# A nanobody against the helical face of an LprI-like domain

A glutamate projects from one helix of the target, a lysozyme inhibitor LprI-like N-terminal domain-containing protein from Pseudomonadota, and meets two loops of a nanobody. Beyond it lie alanines and a threonine, bordered by arginines. All structures here are computed, and each change in binding reflects how a predictive model rates the interface, with nothing measured.

Target: MIRTYLAAAFLALLPVPGLAQSCDGYTQLEMSFCAKDRWAVADDELNRLWRMVKPLADGQGHGAQLLQEQRDWLRRRDATCEPELSGGGSAAPMTYWFCMEEMTAARNTALRARLP

Starting nanobody: QVQLQESGGGLVQAGGSLRLSCTASGRTSSIYVTGWFRQAPGKDREFVAAITWRRGFTDNAGSVKGRFTISRDNAKNTVYLQMNSLKPEDTAVYYCAAEEFNRATGRLELAYWGQGTQVTVSS

The predicted pose of the binder on its target:
Amino acid sequence: MIRTYLAAAFLALLPVPGLAQSCDGYTQLEMSFCAKDRWAVADDELNRLWRMVKPLADGQGHGAQLLQEQRDWLRRRDATCEPELSGGGSAAPMTYWFCMEEMTAARNTALRARLP
Amino acid sequence: QVQLQESGGGLVQAGGSLRLSCTASGRTSSIYVTGWFRQAPGKDREFVAAITWRRGFTDNAGSVKGRFTISRDNAKNTVYLQMNSLKPEDTAVYYCAAEEFNRATGRLELAYWGQGTQVTVSS
């Protein structure tokens, strides 16, 4: 019997830092770090989109309005998510970072739609 | 994979209301964000509103803020768009679209689109 080994698949086992990881099955401390990493990916996407969307809006004469909308959104994000930290339990950092990630995801959908 | 079906479109007089539904079927657990988009004849498609499935956070386009409300019913795998105070400018084909994570990049991508439902607002 001839057996073929496919060793190349082992290179896919290493996660790339900062990319999406499953947060399932971890302790609450580990899930807090996992959630923060997922927020960081969403925040990086937000900044990438902003660098493309803001100049387009400036050229259309809408840049100041867009900037005000973004600042208002940042305040709403913080006001919505910061109370998660005041809950005081061991889950508070986890729920905070998931809140931050989710709000950022919804905003990225809105910004992505402004690109041609 | 995932299929999206819009419903609830139709003809309505200015000032009226409509409620659109977007029902997802298939492997819906992968969906993270669902949004409504619209396209009027001869114009580019534009964003209307988005909602996250887990906590229901929303974001609305400025042009519909205060008039349109997005919501979800997770038990029915359905996202709704309640449209009030409709104007002739709201006339368009309305599409729902769903985003899932691309595991290689960690970013959300528009992966699934519905076929669209016509909304016509007469003056």
């Amino acid at each position: 019997m001839i057996r073929t080994y496919l060793a190349a698949a082992f290179l896919a086992l290493l996660p790339v830092p900062g990319l999406a990881q499953s947060c399932d099955g971890y302790t609450q401390l580990e899930m807090s770090f996992c959630a923060k990493d997922r927020w960081a990916v969403a925040d990086d996407e937000l900044n990438r989109l902003w660098r493309m969307v803001k100049p387009l809006a400036d050229g259309q004469g809408h840049g100041a309005q867009l900037l005000q909308e973004q600042r208002d959104w940042l305040r709403r994000r913080d006001a919505t998510c910061e109370p998660e930290l005041s809950g005081g339990g061991s889950a508070a950092p986890m729920t905070y970072w998931f809140c931050m990630e989710e709000m950022t995801a919804a905003r990225n959908t809105a910004l992505r739609a402004r690109l041609p | 994979q995932v299929q999206l079906q819009e419903s609830g479109g139709g003809l309505v007089q200015a000032g009226g209301s409509l409620r659109l539904s977007c029902t997802a079927s298939g492997r819906t657990s992968s969906i993270y964000v669902t949004g409504w988009f619209r396209q009027a004849p001869g114009k580019d498609r534009e964003f209307v509103a988005a909602i996250t499935w887990r906590r229901g956070f929303t974001d609305n386009a400025g042009s519909v803020k205060g008039r349109f409300t997005i919501s979800r019913d997770n038990a029915k795998n359905t996202v709704y768009l309640q449209m009030n105070s409709l104007k002739p400018e709201d006339t368009a084909v309305y599409y729902c679209a769903a985003e899932e994570f691309n595991r290689a990049t960690g970013r959300l991508e528009l992966a699934y689109w519905g076929q669209g439902t016509q909304v016509t607002v007469s003056s």

Numbering is sequential along each chain, without an antibody numbering scheme. The glutamate is target Glu102, approached by the binder's CDR1 and CDR2 loops, while CDR3 reaches toward target Glu45 and Arg112. Every mutation is in the binder, and each mutant is built on, and compared with, the best design so far.

## CDR3 and its CDR1 neighbour

The first mutant, p.Ala104Trp, ranks worse. This CDR3 alanine has no stable target contact, and the indole only grazes target Pro17, apparently finding little to bury itself against.

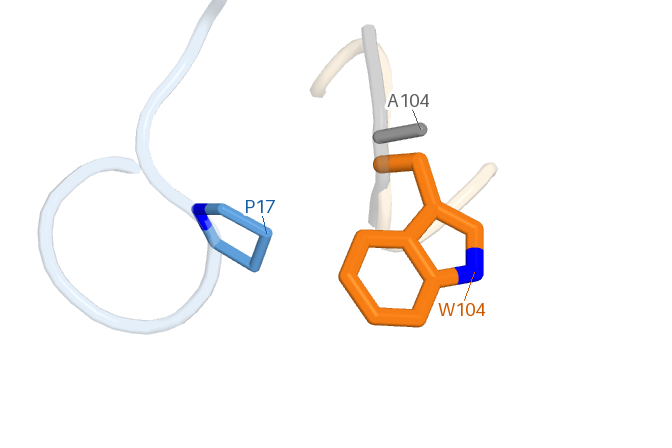
The p.Ala104Trp mutation near target Pro17, with the old side chain gray, the new one orange and target residues blue. These views use one predicted model apiece and draw its polar contacts as dashes; a bond that most other predictions lack is treated as absent in the text.

With p.Leu108His, the ranking is essentially unchanged. Like leucine, this CDR3 histidine rests on target Ala105, and it adds a hydrogen bond to target Glu101 and a backbone one to Arg112. Binder Asp59 loses packing against target Ala106 and Arg107, which may offset the gains.

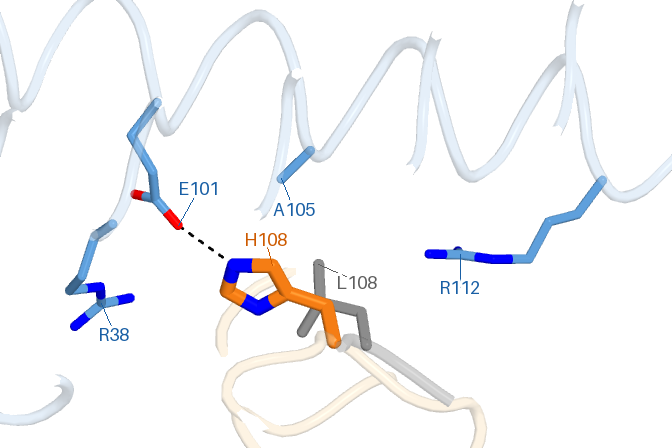
The p.Leu108His mutation with target Glu101, Ala105 and Arg112.

The combination p.Tyr32Leu + p.Glu99Asp + p.Thr105Ser + p.Glu109Thr comes out far behind in the prediction. In CDR1, Leu32 loses the tyrosine's hydrogen bond and packing with target Glu101. In CDR3, the shorter Asp99 gives up a hydrogen bond to target Thr109 and a salt bridge to Arg112. Binder positions 105 and 109 hardly engage, so the first two mutations are likelier causes, though neither is isolated.

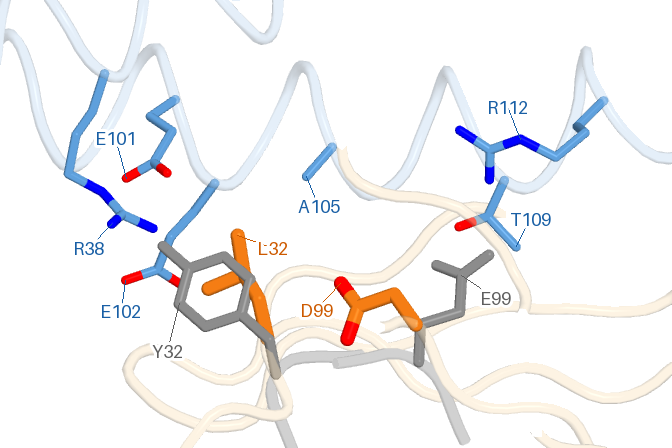
The p.Tyr32Leu and p.Glu99Asp mutations with target Glu101, Thr109 and Arg112.

Predicted affinity increases with p.Leu108Val, which is carried forward. Where leucine lies against target Ala105, valine only brushes Glu101, Ala105 and Arg112. The contacts do not explain the gain, but a compact side chain may let the loop settle more easily.

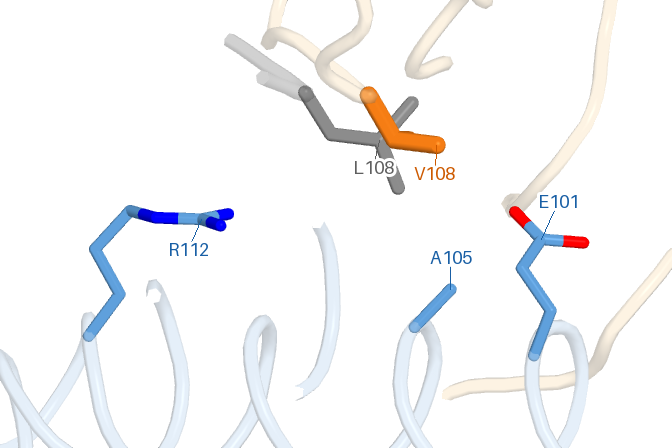
The p.Leu108Val mutation with target Glu101, Ala105 and Arg112.

## CDR2 at Glu102 and the CDR3 flank

The p.Thr52Asn mutant ranks far lower. In CDR2, Thr52 both hydrogen-bonds to target Glu102 and presses against it. Asparagine can also donate a hydrogen bond, but its longer, flat amide may not fit, and no reliable binding arrangement emerges.

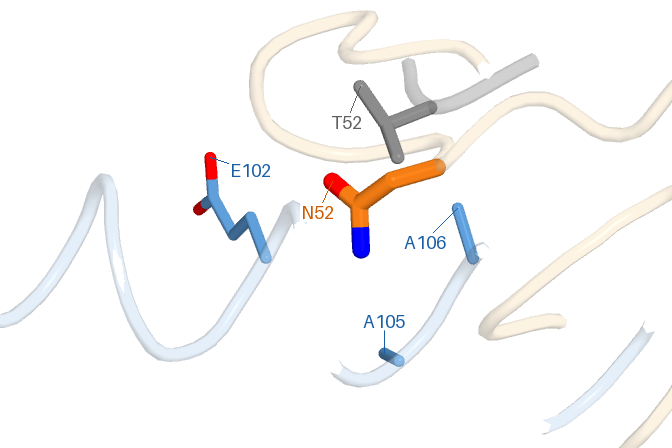
The p.Thr52Asn mutation with target Glu102, Ala105 and Ala106.

For p.Val108Trp, predicted affinity decreases sharply. The valine's light contacts give way to a backbone hydrogen bond with target Arg112, while binder Phe101 leaves target Gln21 and Arg38. The large ring plausibly disturbs CDR3.

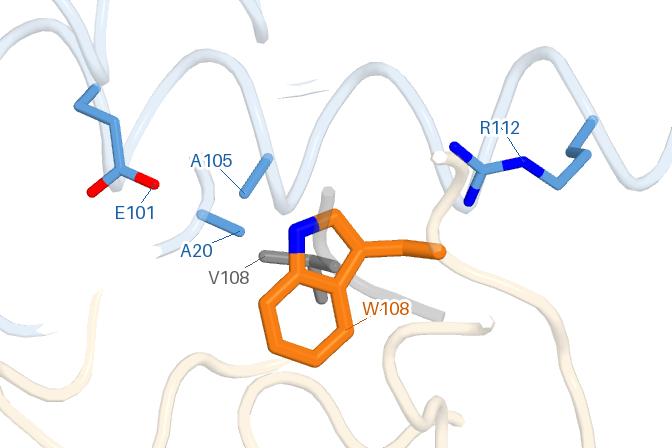
The p.Val108Trp mutation with target Glu101, Ala105 and Arg112.

The p.Ala104Thr mutant ranks level with the best design so far and is not kept. Faint contact with target Gly18 becomes faint contact with Leu19, as suits a peripheral position.

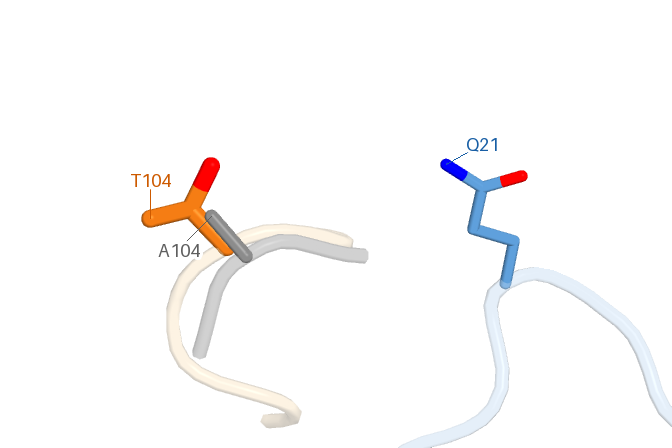
The p.Ala104Thr mutation near target Gln21.

In silico, p.Thr52Ser underperforms. Serine retains both the hydrogen bond and the packing with target Glu102, but framework Phe47 loses contact with target Thr109. Threonine's methyl group may help seat the binder along the helix.

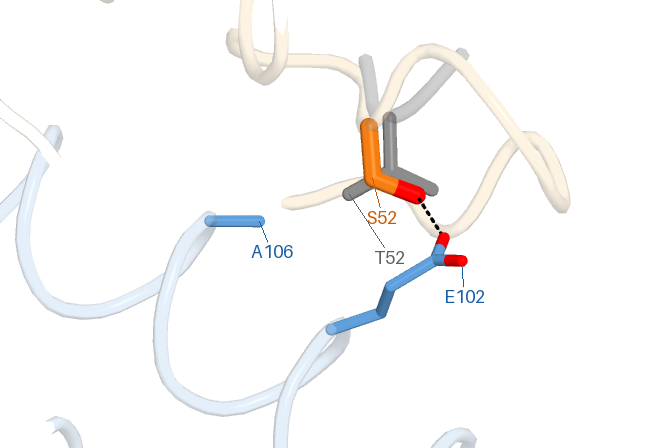
The p.Thr52Ser mutation with target Glu102 and Ala106.

## Across the helix to the arginine border

The mutant p.Tyr32Phe + p.Asp59Glu + p.Glu99Asp + p.Phe101Leu ranks worse. In CDR2, Glu59 keeps the aspartate's salt bridge to target Arg107, adds one to Arg76 and hydrogen-bonds to Trp73. However, Phe32 loses target Glu101, Asp99 again loses target Thr109 and Arg112, and Leu101 lets go of target Gln21 and Arg38. These losses may outweigh the richer polar network.

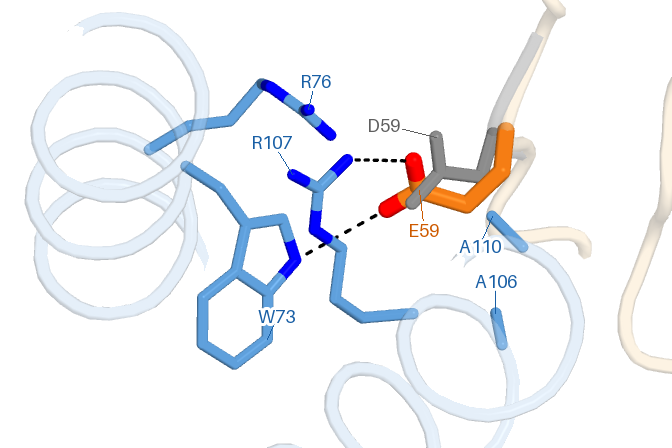
The p.Asp59Glu mutation with target Trp73, Arg76 and Arg107.

Next, p.Tyr32Trp + p.Glu99Asp + p.Phe101Trp + p.Val108Glu underperforms badly in silico, and the model cannot place it with confidence. It enlarges both aromatic rings, shortens the acid that reaches target Arg112 and puts negative charge near target Glu101. Crowding, lost reach or repulsion could each contribute.

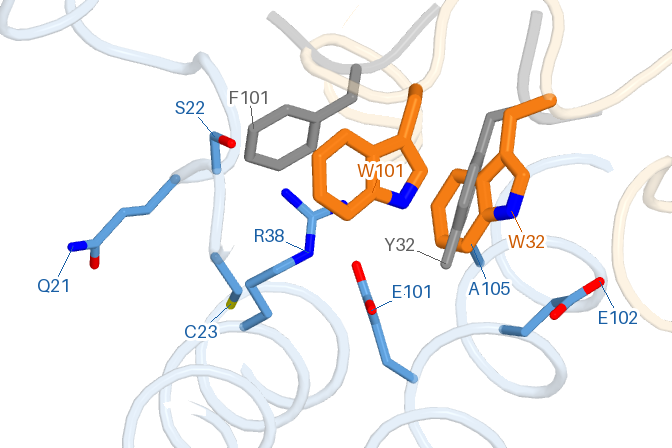
The p.Tyr32Trp and p.Phe101Trp mutations with target Gln21, Arg38 and Glu101.

The set p.Tyr32Asn + p.Ala50Gln + p.Thr52Leu + p.Arg103Gln ranks much lower, also without a dependable complex. It removes the ring beside target Glu101 and the hydroxyl bonded to Glu102, and enlarges the CDR2 alanine lying against target Thr109. Binder Arg103 makes only marginal contacts, so its replacement seems the least likely cause.

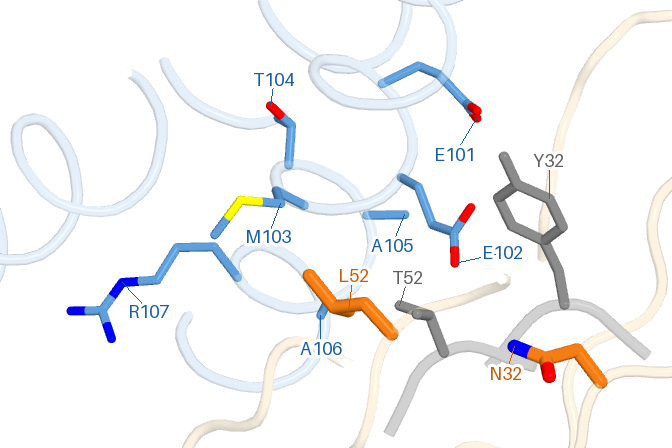
The p.Thr52Leu and p.Tyr32Asn mutations, laid onto the earlier design's pose, with target Glu101, Glu102 and Ala105.

With p.Asp59Pro, the binder falls far behind in the prediction. The aspartate forms a salt bridge with target Arg107. Proline removes that charge and constrains the backbone, and either could explain why the docking becomes uncertain.

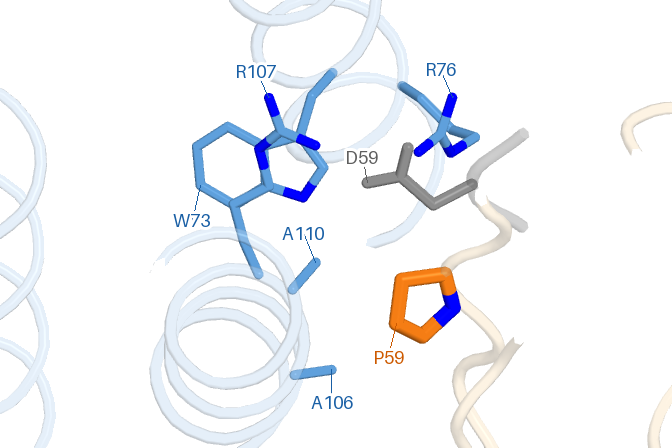
The p.Asp59Pro mutation with target Trp73, Arg76 and Arg107.

## The CDR3 tip and the interface rim

The p.Gly106Asp mutation leaves predicted affinity about the same and is set aside. Aspartate sits against target Val41, which glycine only skims, but binder Phe101 loses target Gln21, perhaps an even trade.

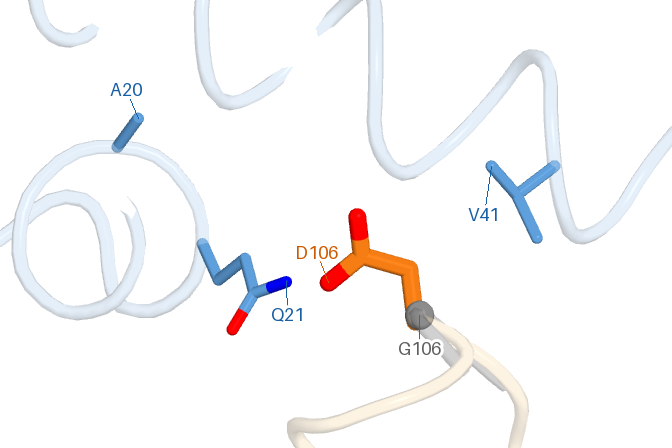
The p.Gly106Asp mutation with target Ala20, Gln21 and Val41.

The p.Arg103Ser mutant comes out ahead in the prediction and becomes the best design so far. Arginine grazes target Gln21 and Ser22, and serine only grazes Ala20. Elsewhere, binder Tyr32 gains contact with target Arg38, while binder Thr58 loses a backbone hydrogen bond to target Arg76. Removing a long, little-used cation may ease the approach to Arg38, though the contacts do not settle this.

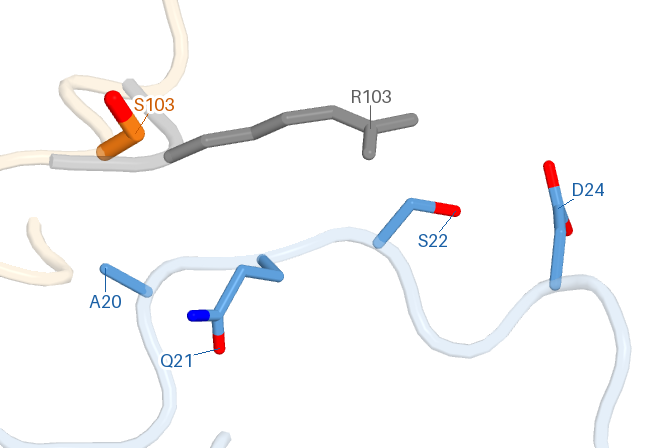
The p.Arg103Ser mutation with target Ala20, Gln21 and Ser22.

The combination p.Tyr32Phe + p.Gly56Ser + p.Phe57Leu + p.Ala104Arg ranks higher, and all four mutations are kept. Phe32 gives up the tyrosine's hydrogen bonds but still covers target Glu101, Glu102 and Ala105. In CDR2, Leu57 retains the nonpolar contact with target Cys99 and Met103 while releasing Thr80 and Glu102. Binder Ser56 and Arg104 touch the target only lightly. Binder Phe101, Arg107 and Val108 gain packing against target Ala105, Arg48 and Arg112, respectively, suggesting a better-seated CDR3, but no single mutation can be credited.

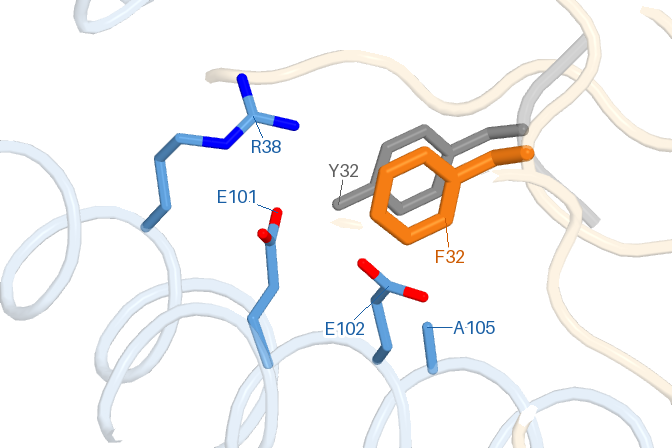
The p.Tyr32Phe mutation with target Arg38, Glu101, Glu102 and Ala105.

## Polar side chains in CDR2 and CDR3

Predicted affinity drops steeply with p.Thr52His, and the binder has no convincing placement. An imidazole replaces the hydroxyl bonded to target Glu102. Together with the asparagine and serine mutants, this suggests a tight space matched to threonine's size and shape.

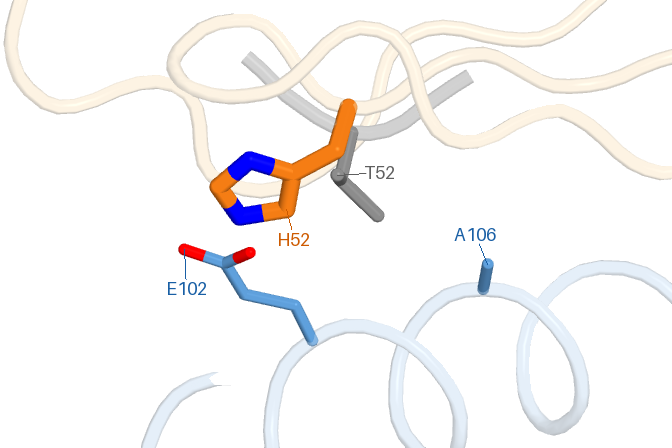
The p.Thr52His mutation with target Glu102 and Ala106.

The mutant p.Leu57His + p.Asp59Gln + p.Arg107Tyr + p.Val108Asp ranks far worse and yields no trustworthy complex. It brings a polar ring to target Cys99 and Met103 and removes the binder charges paired with target Arg76, Arg107 and Glu45. It also replaces the valine resting on target Arg112 with an acid. These effects cannot be separated.

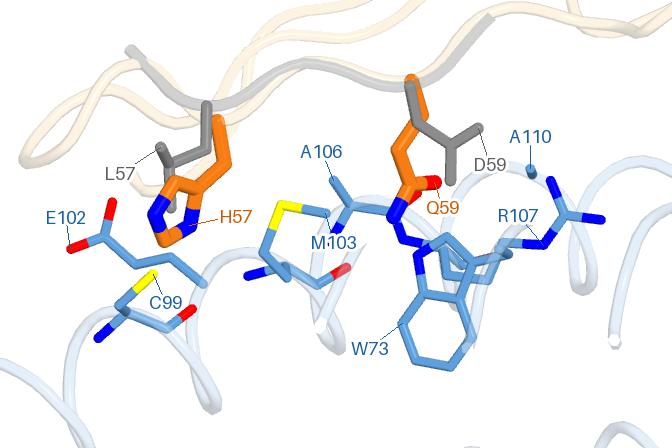
The p.Asp59Gln and p.Leu57His mutations, laid onto the earlier design's pose, with target Cys99, Met103 and Arg107.

With p.Thr105Asp, the ranking holds steady, and the mutation is not kept. Both side chains merely skirt target Val41 and Glu45, probably too loosely for the added charge to matter.

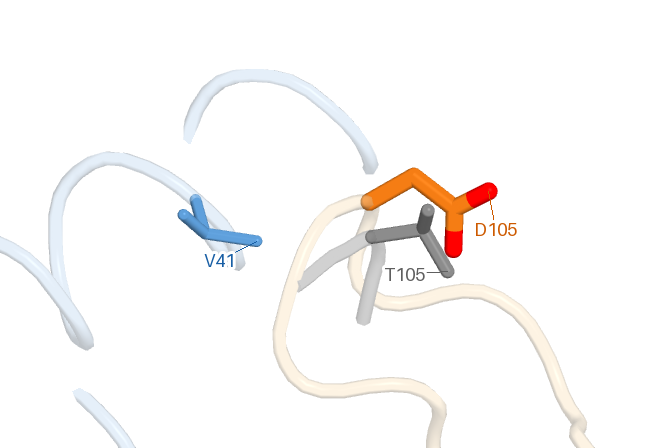
The p.Thr105Asp mutation near target Val41.

## What the helical face asks of a binder

The best design overall carries p.Tyr32Phe + p.Gly56Ser + p.Phe57Leu + p.Arg103Ser + p.Ala104Arg + p.Leu108Val. It ranks far better than the starting nanobody, and its interface is predicted with confidence.

Final nanobody: QVQLQESGGGLVQAGGSLRLSCTASGRTSSIFVTGWFRQAPGKDREFVAAITWRRSLTDNAGSVKGRFTISRDNAKNTVYLQMNSLKPEDTAVYYCAAEEFNSRTGRVELAYWGQGTQVTVSS

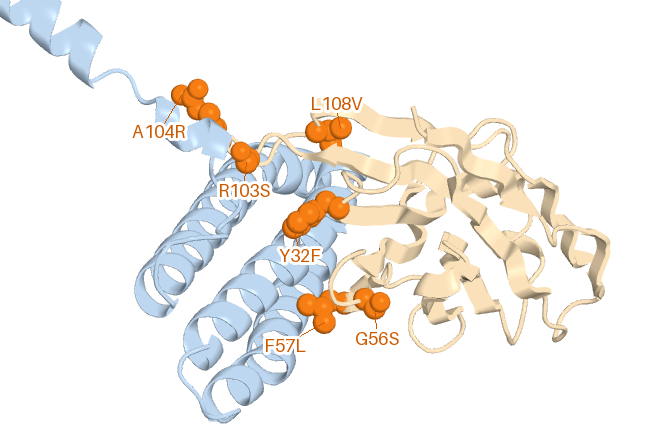
The whole final complex, with the target pale blue, the binder pale orange and side chains that differ from the start as orange spheres.

The predictions favor threonine at binder position 52, hydrogen-bonded to target Glu102, with binder Arg55 pairing with the same glutamate. Nonpolar side chains cover the surrounding helix: binder Phe32 and Phe101 over target Ala105, Leu57 over Cys99 and Met103, and Val33, Phe37 and Phe47 along Thr109, Ala110 and Ala113.

At the borders, the modelled interface has an acid at binder position 59 for target Arg76 and Arg107, and binder Arg107 for target Glu45. Glutamate at binder position 99, bonded to target Thr109, looks safer than aspartate, although that exchange is never tested alone.

In CDR3, the predictions favor valine at 108 and serine over arginine at 103, while positions 104 to 106 tolerate several polar substitutions. They argue against replacing Thr52, against proline at 59 and against tryptophan at 104 or 108. Extra hydrogen bonds do not reliably improve the ranking, and fit along the helix appears to matter more.